Designing a minibinder against cytochrome b562 from Marinomonas

Target, cytochrome b562: MYKRLFIGALATFAISTNVMAHGACEARPLHDDMVGIQKKLKAMSGSLKSGDNEQAAINVEQVITLFKNAREQTPYLFVEKKLSGDELAKEMAEYQSVIDDTIVVFTSLETALENNDSAKIKSLMGQIGKQKHIGHSNFKADC

Starting binder: SEEEKKYKEEKVEELKALIKKVIKSGNKDEREELKEEFYKMAAKLFDSSGDGYYEDLVKEIEKRAGDDPERREIADKLAEEISMLYNLDGFSFE

Folding the sequences together gives this model.
Amino acid sequence: MYKRLFIGALATFAISTNVMAHGACEARPLHDDMVGIQKKLKAMSGSLKSGDNEQAAINVEQVITLFKNAREQTPYLFVEKKLSGDELAKEMAEYQSVIDDTIVVFTSLETALENNDSAKIKSLMGQIGKQKHIGHSNFKADC
Amino acid sequence: SEEEKKYKEEKVEELKALIKKVIKSGNKDEREELKEEFYKMAAKLFDSSGDGYYEDLVKEIEKRAGDDPERREIADKLAEEISMLYNLDGFSFE
């Protein structure tokens, strides 16, 4: 829909502004994973809007794969804070725990979609929103 | 600021008016155009605002659904789509 085109326009804008000494978030694997996740969530939303739970479940499987990749990346916030040693290990464990919880929620959503369980789908959508807010509060940097 | 609060409150009232139009629409193409306008405005509001406005919009949808089965069906789909927008938009851990 229109939202996908808007995201594309933002990418074009970024090409022309290399004068900043700092494009750290955009160059990182986690950024690529999160952009991919956003694209697949948008596809999932489109599938749900059209009533195609089977396609939505395929989109969810793709989201889960991207979260598994993201799990192995270091949030830019930790690099920005110059975390190292035991402090970094602790923050990485917390990050990975939130990723793991998020994967559980999406795995449950995949099953609910395959079963056409509308009540469970609705409940799990709210749980995804909670995971989003937890991640934003704890790991999102101001890039 | 007081100006930002007033602006947001005006946008909420505009969104409520769009909810009414969507639920009362008798034409699928017109309904989809109204929904697109609604989502664009709602996305901006949710990005800059807290949870309170989302709940206000959900309450308005339920109010406008009433007892009419066709309106109830349209309202239920709209509530589902707003839930997707609120819970999914801007998802990023970086």

All structures and outcomes here come from computational prediction, and none has been measured.

1. M84L/D89A/E94F changes the binder's fourth helix and its tail. M84 rests against target S45, L48 and M125, and D89 makes a backbone hydrogen bond to K132. E94 lies against target C25 and L30, pairs with R28 and hydrogen-bonds to the H31 and Y76 backbones. The predicted effect is strongly negative, with no reliable binding pose. Phenylalanine cannot replace those polar bonds, although any of the substitutions could be responsible.

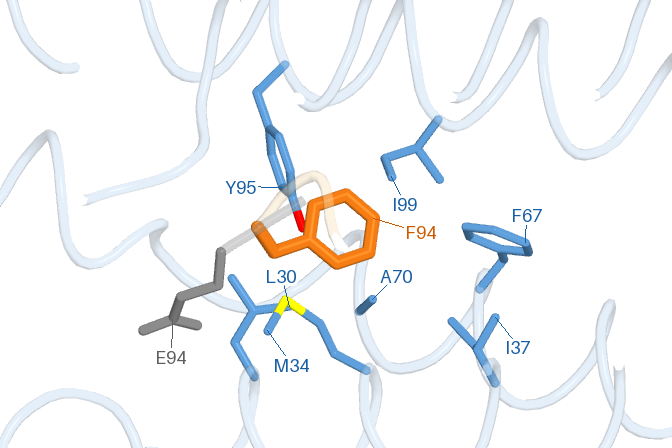
E94F near target L30, M34 and F67, with the old side chain gray, the new one orange and target residues blue. Here and below, any dashes link polar atoms that lie close in one sampled model; the text follows the consensus of the predictions, so the two can differ.

2. In E81L/S92N/F93W, binder E81 touches target K49, while S92 touches M34 and makes a backbone hydrogen bond to H136. F93 occupies a largely hydrophobic pocket of target M34, Y95, V98, I99, Q131 and G135. This variant is predicted to bind far worse. Its placement is uncertain, perhaps because tryptophan is bulky for that pocket.

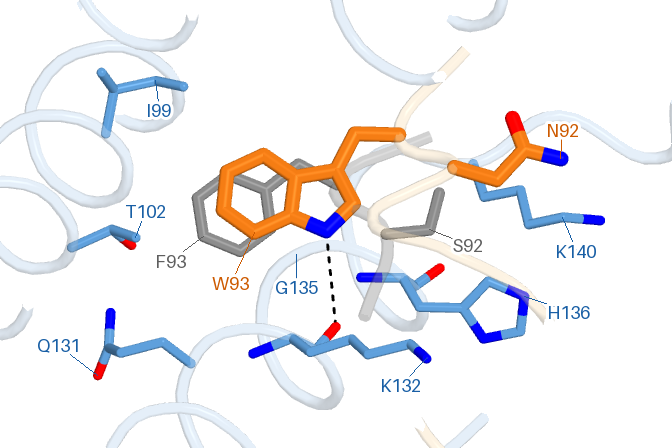
F93W and S92N near target I99, G135 and H136.

3. L88Y/F93I alters the binder's pocket residue and L88, which sits against target M44 and M125. The pair is computed to be highly unfavorable, and no dependable pose emerges. Tyrosine may crowd the methionines, or branched isoleucine may fill the pocket less well than a flat ring.

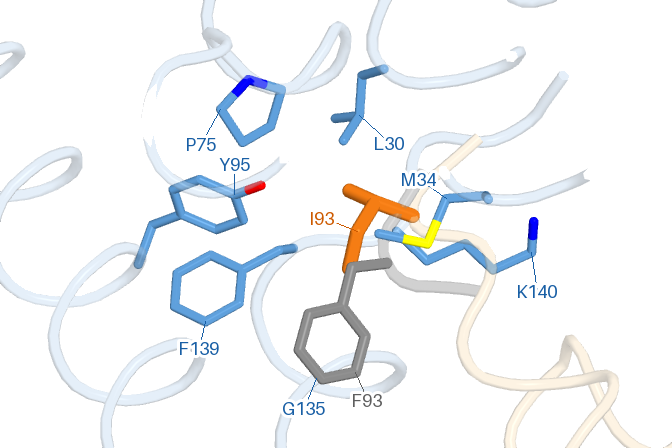
F93I near target M34, Y95 and G135.

4. Y39H/S83F/S92N spans the binder's second helix, fourth helix and tail. Y39 grazes target K49, S83 grazes M125, and S92 contacts M34 and H136. The variant is expected to enhance affinity and becomes the current lead. F83 now packs against target K122 and M125, N92 adds K140, and H39 makes no lasting contact. Binder E94 gains a backbone hydrogen bond to target A141, while E81 leaves K49. Added hydrophobic burial at 83 is a plausible reason, but it is not tested alone.

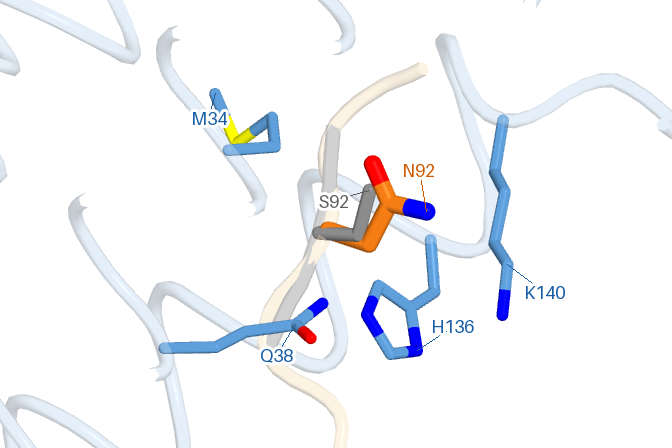
S92N near target M34, Q38, H136 and K140.

5. F91I/E94S changes the binder's tail. F91 nestles among target L41, F67, I128 and K132, with a backbone hydrogen bond to Q38, and E94 holds the salt bridge to R28. Predicted binding is much worse, with no trustworthy pose. Smaller side chains probably give up both aromatic packing and charge pairing.

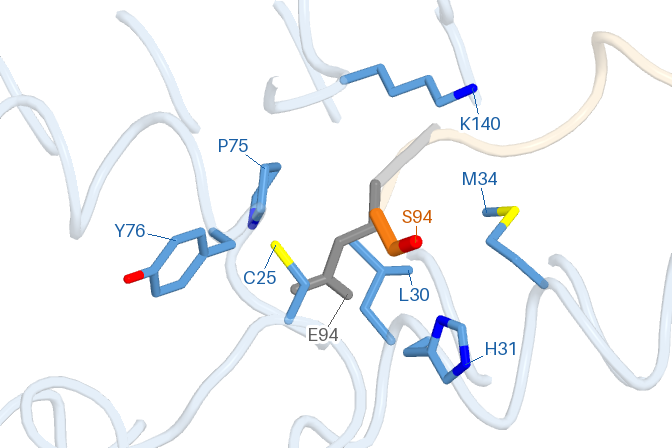
E94S near target L30, H31 and Y76.

6. A43Y/F93W combines binder A43, a second-helix residue with no lasting target contact, with the pocket residue F93. The predicted effect is large and negative. Y43 stays clear of the target. W93 reaches target F67 and hydrogen-bonds to the K132 backbone, but loses Q131, and binder E94 loses its bond to A141. The larger ring may unseat the end of the tail.

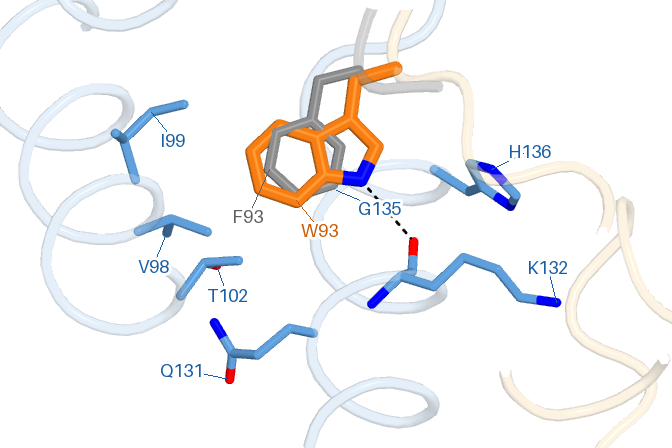
F93W near target V98, I99 and K132.

7. In A43Y/Y86K, binder A43 again starts without lasting contact, while Y86 leans on target H133 and makes a backbone hydrogen bond to K132. The result is computed to be favorable, so the current lead now carries these substitutions plus Y39H/S83F/S92N. K86 keeps the backbone bond, and Y43 brushes target K132 and H136. Binder D47 gains hydrogen bonds to target H133 and H136, and binder L85 gains a backbone bond to K132. The benefit may come from this closer polar fit, with neither substitution isolated.

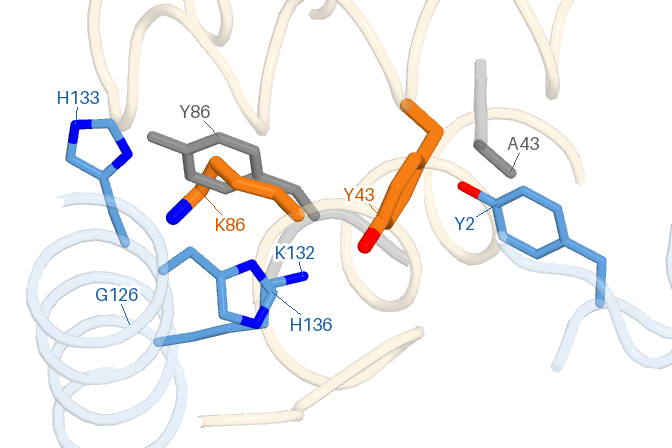
Y86K and A43Y near target K132, H133 and H136.

8. K40E/F93W/E94Q changes binder K40, which has no persistent target contact, along with F93 in the pocket and E94 at target R28. It is expected to reduce affinity sharply. W93 gives up target Y95 and Q131, neutral Q94 loses the salt bridge, and binder D47 loses its hydrogen bonds. Poorer anchoring of both tail and second helix is a likely explanation.

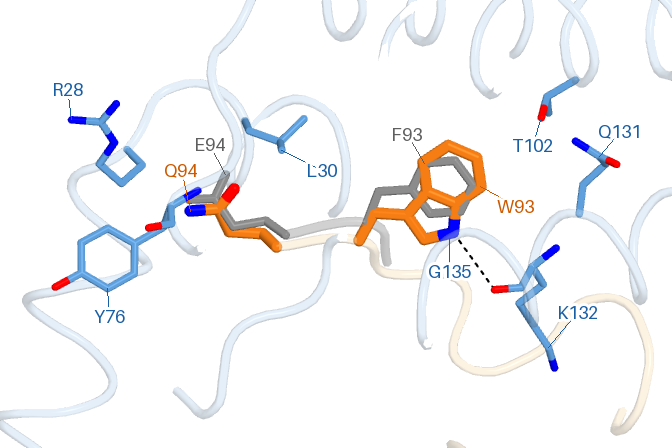
F93W and E94Q near target R28, Y76 and K132.

9. H39Y/L88Y/E94L involves binder H39, without lasting contact, L88 against target M44 and M125, and E94 beside R28. This combination is predicted to bind far worse and cannot be placed reliably. Leucine cannot form a salt bridge, and tyrosine at 88 may again be too large.

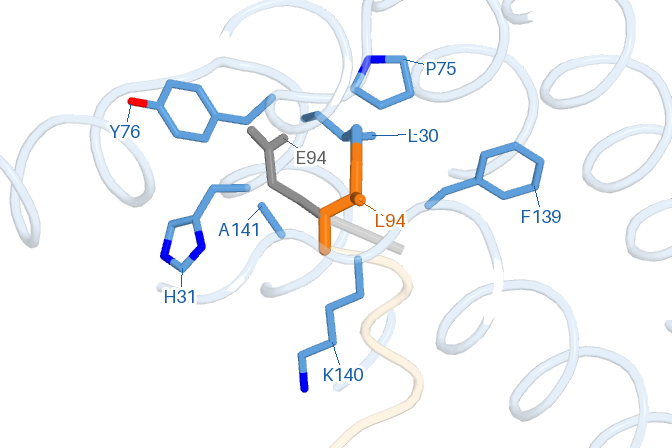
E94L near target L30, H31 and Y76.

10. F93W/E94Q changes only the binder's pocket phenylalanine and the glutamate paired with target R28. The predicted effect is negative, though milder than in variant 8. W93 reaches target F67 and T102 but leaves Y95 and Q131. Q94 loses R28 and the hydrogen bonds to H31 and Y76. Binder D47 keeps its bonds here, suggesting that K40E adds an indirect cost in variant 8.

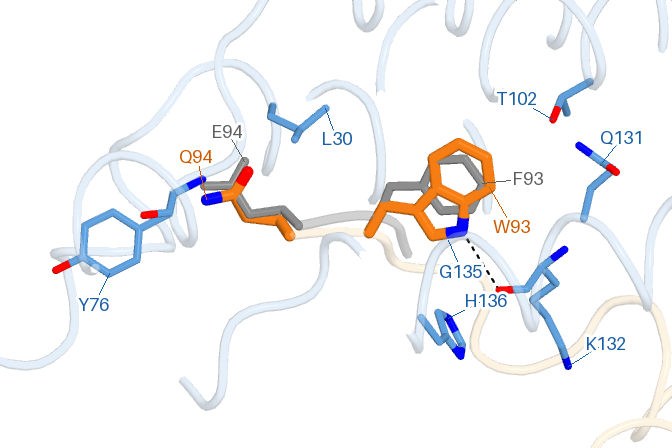
F93W and E94Q near target L30, T102 and K132.

11. K35L/F93W/E94Q takes the same pair and adds binder K35, a second-helix residue without lasting target contact. It is computed to be very unfavorable. L35 does not engage the target, and the R28 salt bridge and binder D47's bonds disappear, although binder E81 now pairs with target K49. Comparison with variant 10 suggests that K35L also carries an indirect cost.

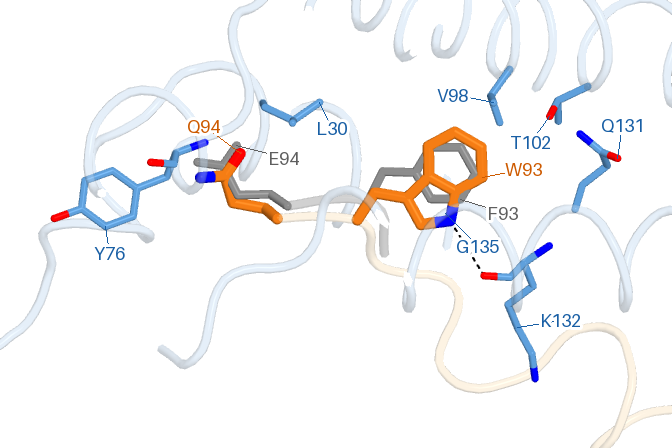
F93W and E94Q near target L30, Y76 and V98.

12. E81L/E94Q replaces binder E81, which has no lasting contact in the current lead, and E94, which binds target R28, H31 and Y76. A large reduction in affinity is expected. The binder shifts, Q94 only skims its site, and binder D47 and L85 lose their hydrogen bonds. With F93 retained, the result suggests that the charge at 94 helps hold the pose, though E81L may contribute.

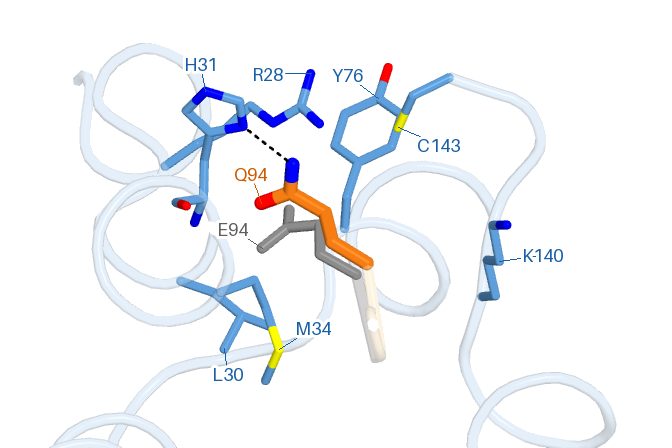
E94Q near target R28, H31 and Y76.

13. E36D/F93W shortens binder E36, which has no lasting target contact, and enlarges F93 in the pocket. The predicted effect is strongly negative. W93 again trades target Y95 and Q131 for F67 and the K132 backbone. Binder F91 loses its bond to target Q38, and binder D47 its bond to H133. Tryptophan may displace its neighbors, and aspartate may weaken the helix.

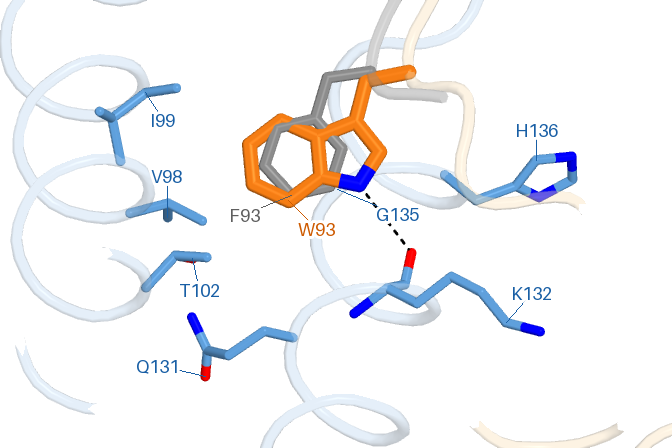
F93W near target V98, Q131 and K132.

14. E36Q/H39G changes two residues of the binder's second helix, neither in sustained contact with the target. The variant is predicted to bind much worse. The new residues make no lasting contact either, yet binder D47 and L85 lose their hydrogen bonds. Direct contacts at the altered positions do not explain this, but glycine may loosen the helix that carries D47.

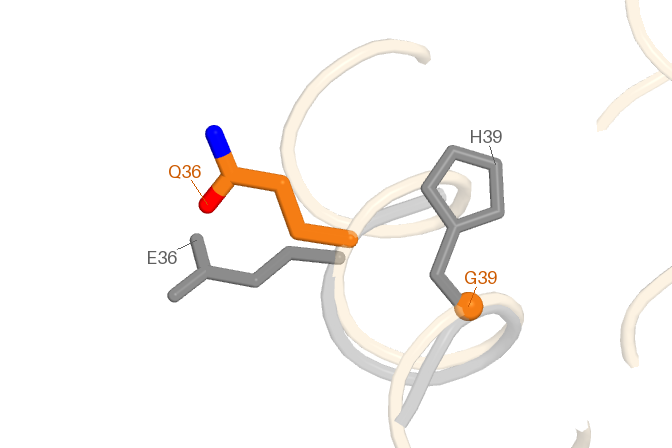
E36Q and H39G, with the old binder laid onto the new pose and no target residue close enough to draw.

15. F83Y/F93Y adds hydroxyl groups to binder F83, which lies against target K122 and M125, and to F93 in the pocket. The change is computed to be highly unfavorable, leaving no credible pose. Burying a hydroxyl without a partner could be costly at either site.

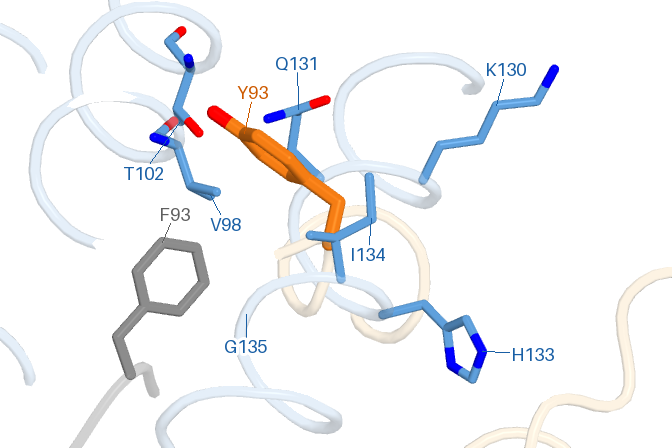
F93Y near target V98, T102 and Q131, with the variant laid onto the earlier design's pose.

16. D47Y/M84L/F93H replaces binder D47, bonded to target H133 and H136, M84, resting on M125, and the pocket residue F93. It is expected to reduce affinity greatly, and its pose is unresolved. Tyrosine probably disrupts the histidine contacts, while histidine at 93 may be too polar for the pocket.

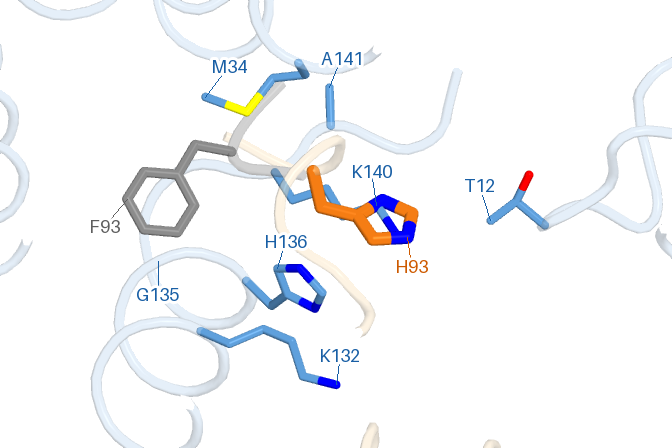
F93H near target M34, G135 and H136, with the variant laid onto the earlier design's pose.

The best design overall is variant 7, carrying Y39H/A43Y/S83F/Y86K/S92N. It has a confidently modelled interface and is predicted to bind far better than the starting binder.

Final binder: SEEEKKYKEEKVEELKALIKKVIKSGNKDEREELKEEFHKMAYKLFDSSGDGYYEDLVKEIEKRAGDDPERREIADKLAEEIFMLKNLDGFNFE

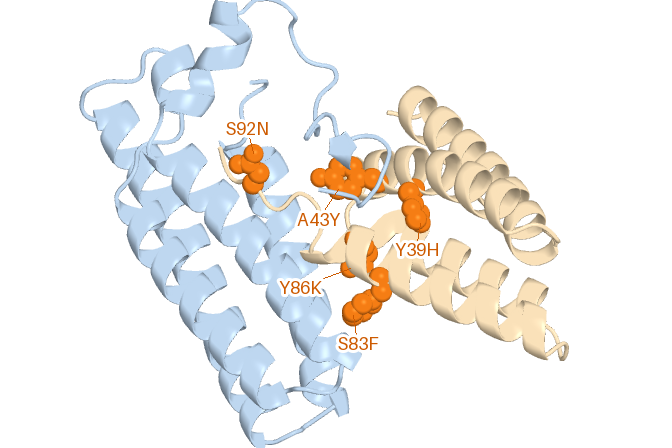
The final complex, with the target pale blue, the binder pale orange and side chains that differ from the start as orange spheres.

Against this target, the predictions favor a binder tail with phenylalanine at 91, against target L41, F67 and I128, and at 93, against M34, Y95, V98 and I99. They also favor glutamate at 94 to pair with target R28. The binder's fourth helix presents hydrophobic F83, M84 and L88 around target M125, while backbone hydrogen bonds to K132 and H136 secure the helix end and tail. The preferred design also keeps binder D47 as a polar partner for target H133 and H136.

The predictions argue against larger, smaller or more polar residues at binder position 93, loss of the charge at 94, and tyrosine at 88, although each was tried only alongside other substitutions. They also favor leaving binder K35, E36 and K40 alone and avoiding glycine at 39, since residues away from the interface may position those that form it.